Client: The target is a bacterial universal stress protein: MLPVKRILVPTDFSEPAKAAFQTAVELARHFSSQLLLVHAVPPVPVPYEPMISPAPSFDITSYLQELINGSKQTLETYAREHVPPGVAATTSVSAGDPAFEILRLAQELEADLIVIATHGRGGWRRFLFGSVAEKVVREAECPVLVVHAPKSKGKDQAGQV

My starting minibinder is: MREKLEEFLAFAKRALEVLEENPGDFEYFLKAFEELRERFAELGINVSFKSPEDFSELSEEELEDEENRFVFHLRYFIKFVKRKLEEQ

Structure prediction before any mutation:
Amino acid sequence: MLPVKRILVPTDFSEPAKAAFQTAVELARHFSSQLLLVHAVPPVPVPYEPMISPAPSFDITSYLQELINGSKQTLETYAREHVPPGVAATTSVSAGDPAFEILRLAQELEADLIVIATHGRGGWRRFLFGSVAEKVVREAECPVLVVHAPKSKGKDQAGQV
Amino acid sequence: MREKLEEFLAFAKRALEVLEENPGDFEYFLKAFEELRERFAELGINVSFKSPEDFSELSEEELEDEENRFVFHLRYFIKFVKRKLEEQ
Repeated sequence: MLPVKRILVPTDFSEPAKAAFQTAVELARHFSSQLLLVHAVPPVPVPYEPMISPAPSFDITSYLQELINGSKQTLETYAREHVPPGVAATTSVSAGDPAFEILRLAQELEADLIVIATHGRGGWRRFLFGSVAEKVVREAECPVLVVHAPKSKGKDQAGQV
Repeated sequence: MREKLEEFLAFAKRALEVLEENPGDFEYFLKAFEELRERFAELGINVSFKSPEDFSELSEEELEDEENRFVFHLRYFIKFVKRKLEEQ
């Protein structure tokens, strides 16, 4: 078994992501690992032509700032509520393509394991990591544990910010 | 200004309801995407969304990813606009 000291756990707050988080917590308790909880805010619509962009009545810059700040608060609250005592955890939020951001953060934070969810066949709720796990497995420089969430037959299980 | 934000909110809530009930309906997704672009233009925002023609180059899995990202932002747009309408 690998020496597992720093476990990176991407989340979009969906039920599949919560299952991966729970697996990561169990591993962290067993190995006395630190959890690195990360959330990649997906690409947002922004004006491409900055010089000609009028002062918008819908302030897209304020939207982006509030989305990122809200995501930080949500992730910190999630960590406080669900990381058990005795498990060290940190939180990071970044904006960009989830696969690239997860891989970049794994290197920057020196993760030695990534635990990431997939919903598998039969998932029918919104889940941001649909194709992301495959890209992460292909390109990660550390081991990746893919967690298959139980099928959901309930109502909205999609991530919320 | 306020009227356009209220119209955006009505659109966003309607689109979110349909998309949540019909995952994978890419025809509707593309229509909602185009209406979002038009609504942003009415608010004076020039957004760099992919056009519907650009989506023809995407696989089904990539289209699902784009739809999921769109729904993610619709949820937050609704929350953001509601807060702006409630501010004095």

Consultant: All structures and binding outcomes here are computed predictions, with no experiments behind them.

Client: The first mutant changes binder E to L at position 61 and Y to H at position 76. E61 touches target S131 near E134, and Y76 rests on target Y63 and L67. How does it fare?

Consultant: It is predicted to fare better, and becomes the parent sequence. L61 packs against target G130 and S131, while H76 keeps the tyrosine's partners. Removing a negative charge near target E134 may help, though neither mutation is tested alone.

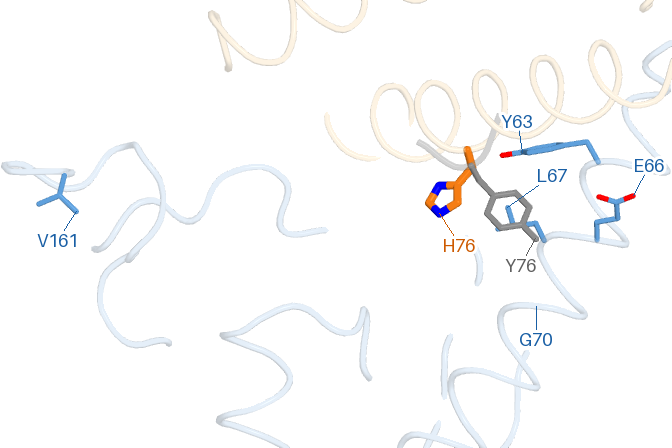
Y to H at position 76, with the old side chain gray, the new one orange, and target residues including Y63 and L67 blue. Dashes in these pictures mark polar contacts in a single prediction; the discussion ignores those that don't recur across predictions.

Client: What's the binding outcome of M to L at position 1, I to V at 45, R to M at 69 and H to Y at 73? M1 touches target S57, I45 grazes target F58, R69 pairs with target D97, and H73 hydrogen-bonds to target Y63 and the P42 and P43 backbone.

Consultant: A large predicted reduction, with no reliable pose. Losing the salt bridge and the histidine's hydrogen bonds is a plausible cause.

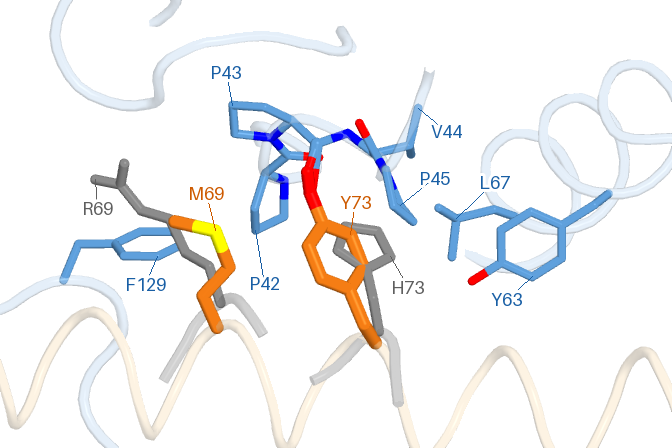
H to Y at position 73 and R to M at 69, near target P42, P43 and Y63.

Client: Should I order E to W at position 20 with N to K at 68? E20 forms a salt bridge with target R126, and N68 hydrogen-bonds to that arginine and the target's F127 backbone.

Consultant: Predicted binding drops sharply, and no convincing complex emerges. Target R126 would lose polar partners and face a lysine, which probably repels it.

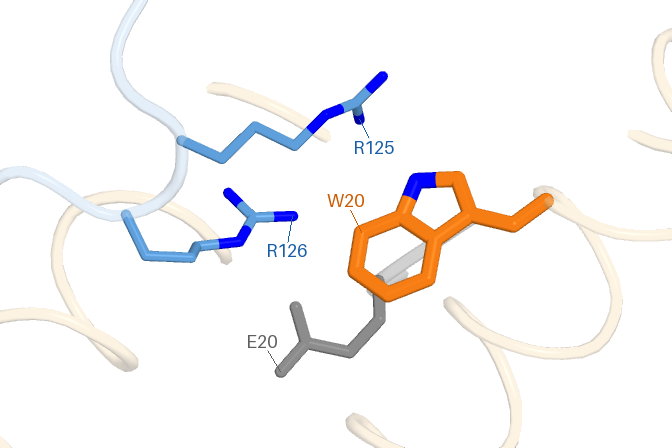
E to W at position 20, laid onto the parent's pose beside target R125 and R126.

Client: How does F to E at position 80 with L to F at 85 fare? F80 lies against target F58, S62, Y63 and E66; L85 has no consistent partner.

Consultant: Far worse in the prediction, with no dependable placement. Glutamate likely sacrifices aromatic packing while bringing a like charge toward target E66.

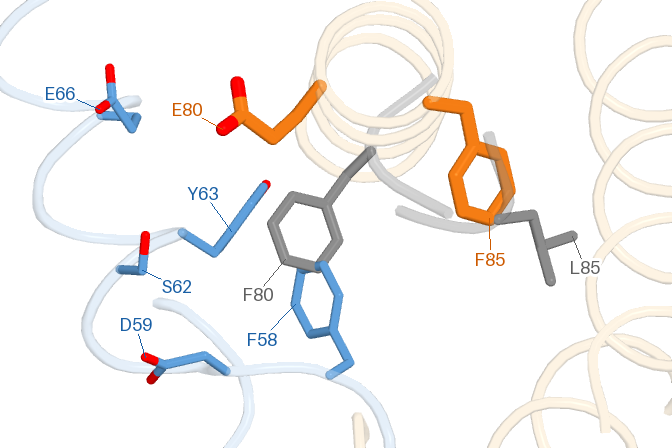
F to E at position 80 and L to F at 85, with target F58, Y63 and E66.

Client: What comes of F to E at position 72 and V to I at 81? F72 sits among target P42, L67 and L128, and V81 touches target F58.

Consultant: A large reduction in predicted binding, leaving the pose uncertain. Burying a charge in that nonpolar patch is probably costly.

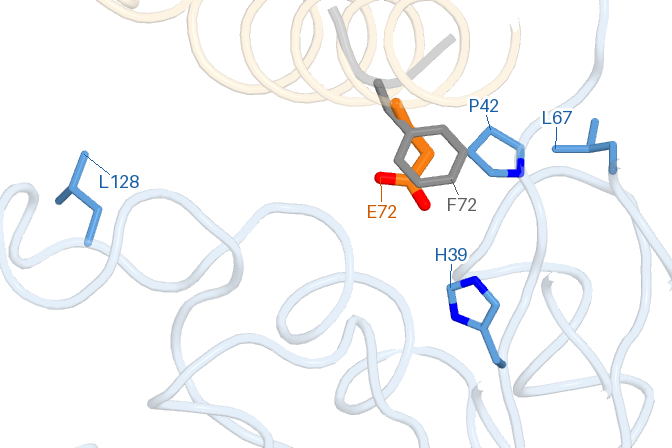
F to E at position 72, among target H39, P42, L67 and L128.

Client: Is binding better or worse with P to Q at position 23 and F to Q at 77? P23 touches target R125, and F77 meets target Y63.

Consultant: Worse; predicted binding drops. The binder shifts, with Q23 meeting target G123 and W124, and Q77 target F58 and Y63. Binder L19 and E20 lose their bonds to target R126. Glutamine may be too polar for the aromatic surroundings of position 77.

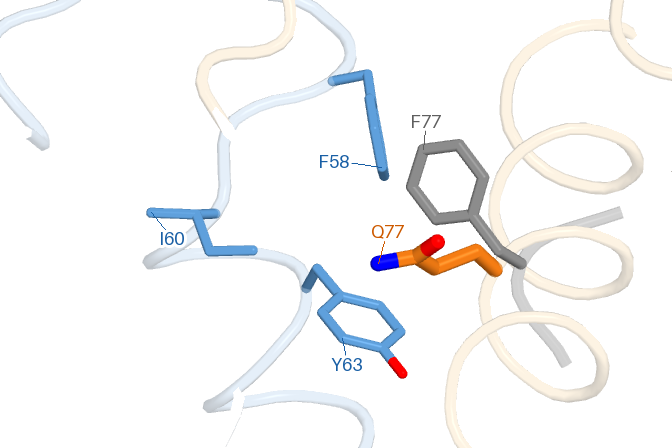
F to Q at position 77, beside target F58, I60 and Y63.

Client: How does the mutant with R to H at position 37, F to Y at 72, F to L at 77 and F to Y at 80 fare? R37 has no stable contact. On the target, F72 touches P42, L67 and L128, F77 touches Y63, and F80 touches F58, S62, Y63 and E66.

Consultant: It is predicted to fare better, and all four mutations enter the parent sequence. Y72 hydrogen-bonds to target H39, Y80 to target S62, and L77 reaches target F58 as well as Y63. H37 makes no lasting contact. The gain may come from adding hydrogen bonds while preserving hydrophobic packing.

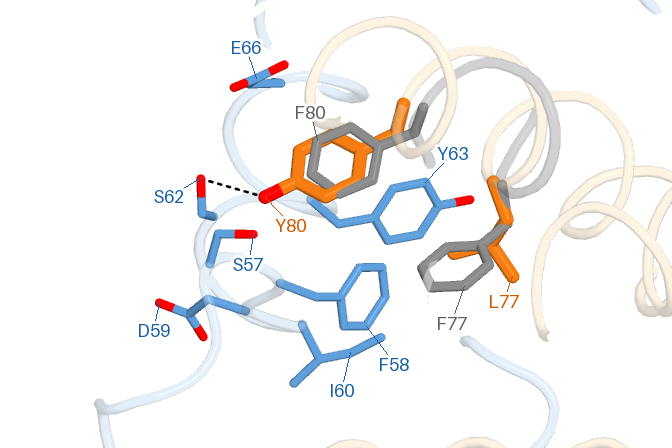
F to Y at position 80 and F to L at 77, with target F58, S62 and Y63.

Client: What's the outcome of F to Y at position 33 and I to V at 45? F33 rests on target P45 and V46, and I45 on target F58.

Consultant: A predicted improvement, so both are carried forward. Y33 hydrogen-bonds to the target's P45 backbone, and V45 still touches target F58. The added hydroxyl plausibly helps secure that target loop, but the valine could contribute too.

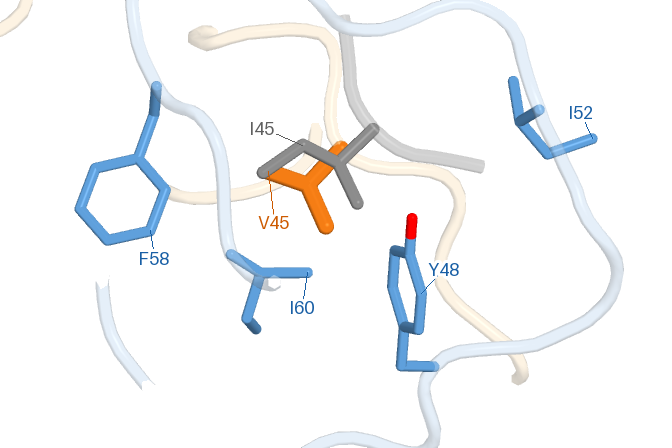
I to V at position 45, near target Y48, F58 and I60.

Client: Would you order F to R at position 40 with L to F at 77? F40 contacts target V46 and F58; L77 contacts target F58 and Y63.

Consultant: No, predicted binding falls steeply. The pose moves, R40 finds no steady partner, and F77 keeps only target Y63. Earlier parents tolerate F77, so I suspect the arginine, a poor match for a nonpolar surface.

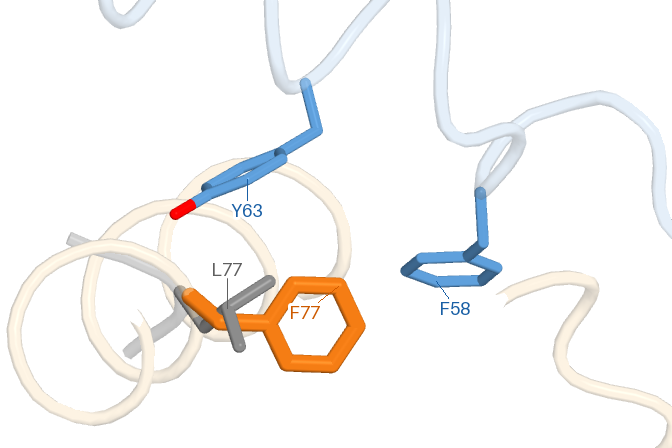
L to F at position 77, beside target F58 and Y63.

Client: How does Y to Q at position 72 with H to M at 73 fare? Y72 bonds to target H39 and touches P42 and L128; H73 bonds to target P42, P43 and Y63.

Consultant: It is predicted to fare far worse. Q72 retains only target P42, and M73 only target P45. Both rings and their hydrogen bonds are gone, which likely loosens the center of the interface.

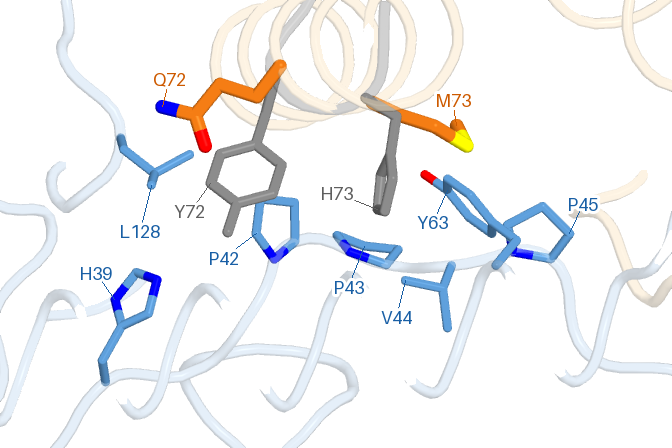
H to M at position 73 and Y to Q at 72, with target H39, P42, P45 and Y63.

Client: What results from N to K at position 46 and E to L at 67? N46 brushes the target loop from P47 to P50, and E67 forms a salt bridge with target R126.

Consultant: No meaningful predicted shift, so the parent sequence stays. K46 makes a backbone hydrogen bond with target E49, but target R126 loses its links to binder positions 19, 20 and 67. Gains and losses may cancel.

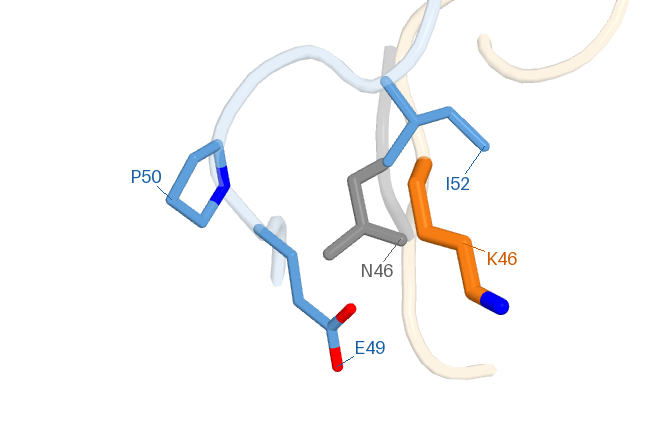
N to K at position 46, near target E49, P50 and I52.

Client: Does L to M at position 36 with D to E at 65 bind better or worse? L36 touches target P45 and V46; D65 hydrogen-bonds to target G130 and S131.

Consultant: Worse; modelled binding drops. M36 keeps only target P45, while E65 bonds to target S131 but loses G130. The longer side chains may fit these loops less snugly.

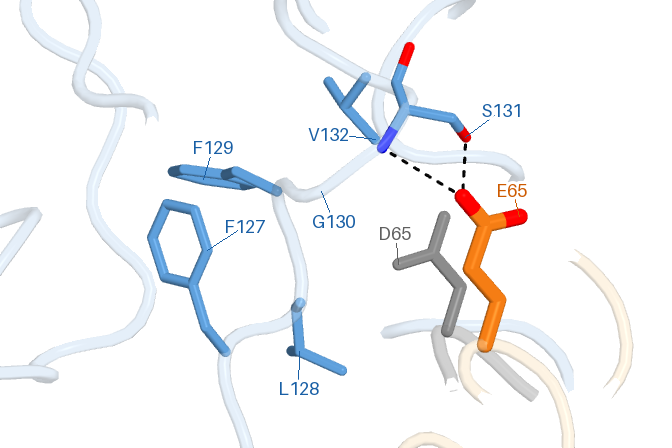
D to E at position 65, beside target G130 and S131.

Client: How does N to Y at position 46 with H to I at 76 fare? N46 skims target P47 to P50, and H76 lies on target Y63 and L67.

Consultant: Far worse by prediction, with no trustworthy pose. Tyrosine might crowd the loop, or branched isoleucine might replace a flat ring poorly; there are no contacts to settle it.

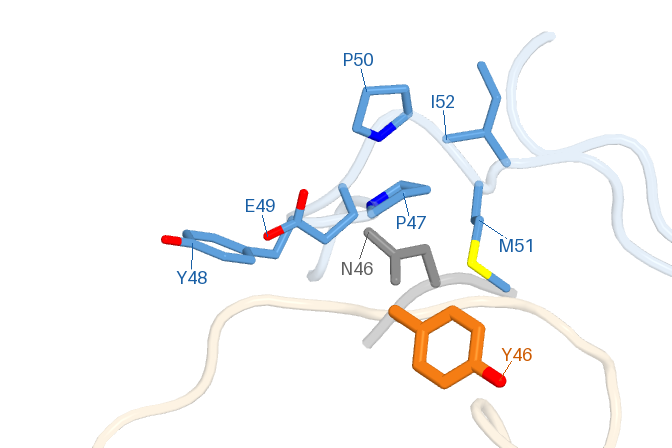
N to Y at position 46, along target residues P47 to I52.

Client: What's the outcome of F to A at position 40 and L to A at 43? Both touch target F58, with F40 also on target V46 and L43 on target S57.

Consultant: A large predicted reduction. A40 loses contact, and A43 makes only a backbone hydrogen bond to target S57. Alanines are probably too small to cover target F58.

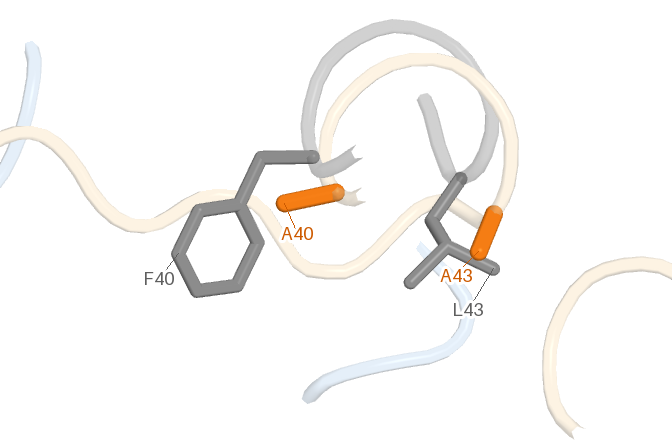
L to A at position 43 and F to A at 40, with the old binder laid onto the new pose.

Client: Is E to N at position 62 with H to Y at 76 a better order? E62 grazes target S131, and H76 contacts target Y63 and L67.

Consultant: Predicted binding is about the same, so the parent sequence stands. The pose shifts and N62 has no regular partner, but Y76 keeps the histidine's contacts. Either ring seems acceptable there.

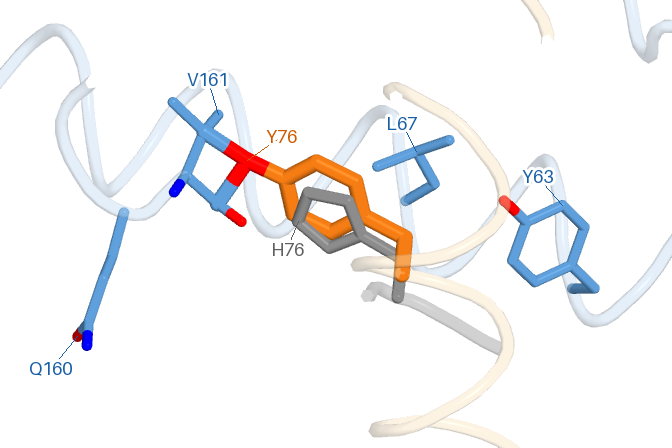
H to Y at position 76, beside target Y63 and L67.

Client: How does S to G at position 51 with E to A at 64 fare? Neither old residue consistently touches the target.

Consultant: It is predicted to fare better and becomes the parent sequence. Neither new residue engages the target. Elsewhere, binder M1, L5 and V45 gain target P56, F58 and Y48 respectively, while binder K84 loses its salt bridge to target E66. The contacts don't explain how these mutations help.

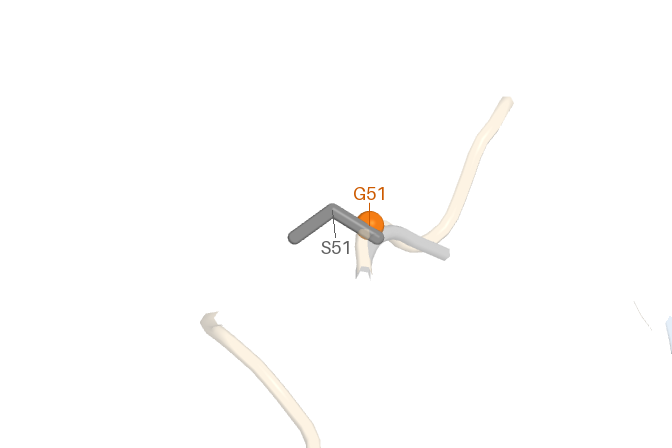
S to G at position 51, with no target residue close enough to draw.

Client: What comes of N to I at position 68 and F to W at 70? N68 hydrogen-bonds to target R126 and F127, and F70 touches target P45.

Consultant: A large reduction in predicted binding. I68 disengages, and W70 covers target V44 and P45 while binder Y33 loses its hold on that proline. Isoleucine cannot replace the amide's hydrogen bonds, and tryptophan may displace Y33.

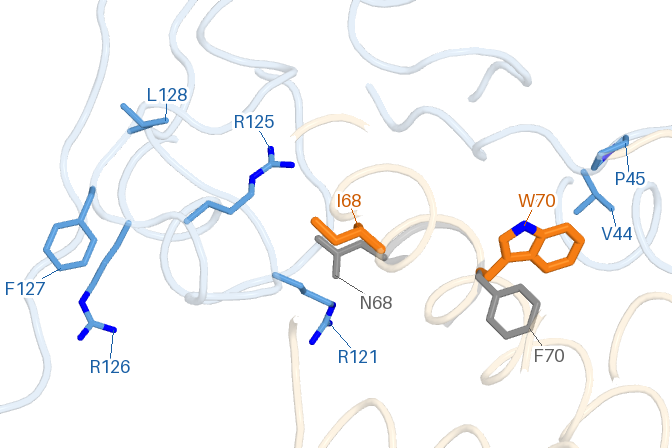
N to I at position 68 and F to W at 70, with target V44, P45, R126 and F127.

Client: Should I order N to H at position 46 with H to Y at 73? N46 now hydrogen-bonds to target E49 and touches M51; H73 bonds to target P42, P43 and Y63.

Consultant: No, predicted binding is far worse, without a credible pose. Every mutant replacing H73 does badly, suggesting that its compact, hydrogen-bonding ring matters, although none changes it alone.

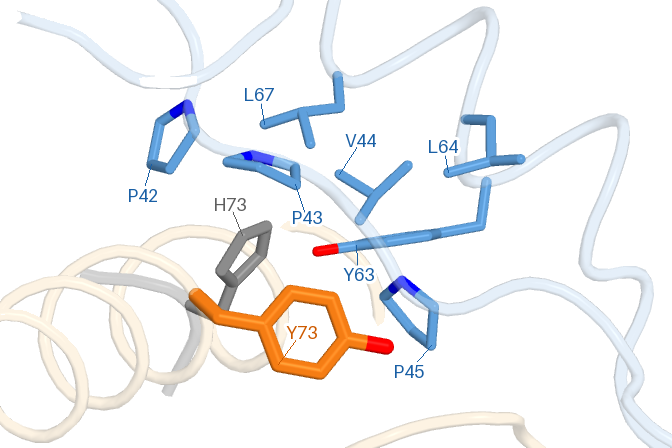
H to Y at position 73, near target P42 to P45 and Y63.

Client: Which design comes out best overall?

Consultant: The parent sequence carrying Y33, H37, V45, G51, L61, A64, Y72, H76, L77 and Y80. Its modelled interface is confident, and it is predicted to bind far better than the start: MREKLEEFLAFAKRALEVLEENPGDFEYFLKAYEELHERFAELGVNVSFKGPEDFSELSELELADEENRFVYHLRHLIKYVKRKLEEQ

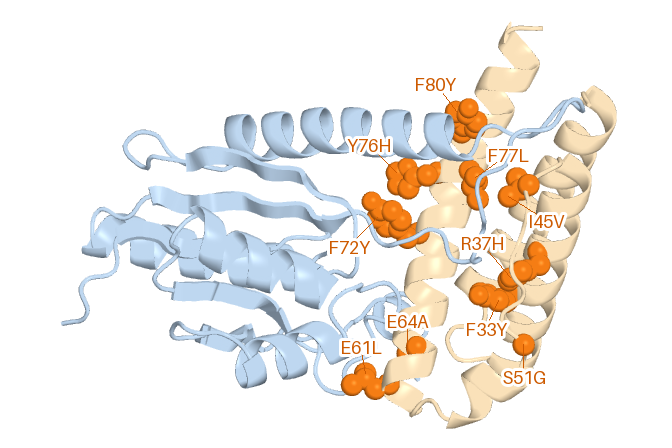
The final complex, with the target pale blue, the binder pale orange, and side chains that differ from the start as orange spheres.

Client: What does this target want from a binder?

Consultant: The predictions favor hydrophobic cover for target V46, F58, Y63 and L67, supplied by binder F40, L43, L77, Y80 and a flat ring at 76. They also favor rings that both pack and hydrogen-bond: H73 against target P42, P43 and Y63, Y72 against target H39, and Y33 against target P45.

Around that core, they favor matched polar partners: E20, E67 and N68 for target R126, R69 for target D97, R83 for target E66, and the short D65 for target S131, with an uncharged residue at 61.

Because the mutations come in groups, individual preferences remain inferences. Still, the predictions argue against putting charges at binder positions 40, 72 or 80, shrinking 40 and 43 together, or replacing N68 or H73.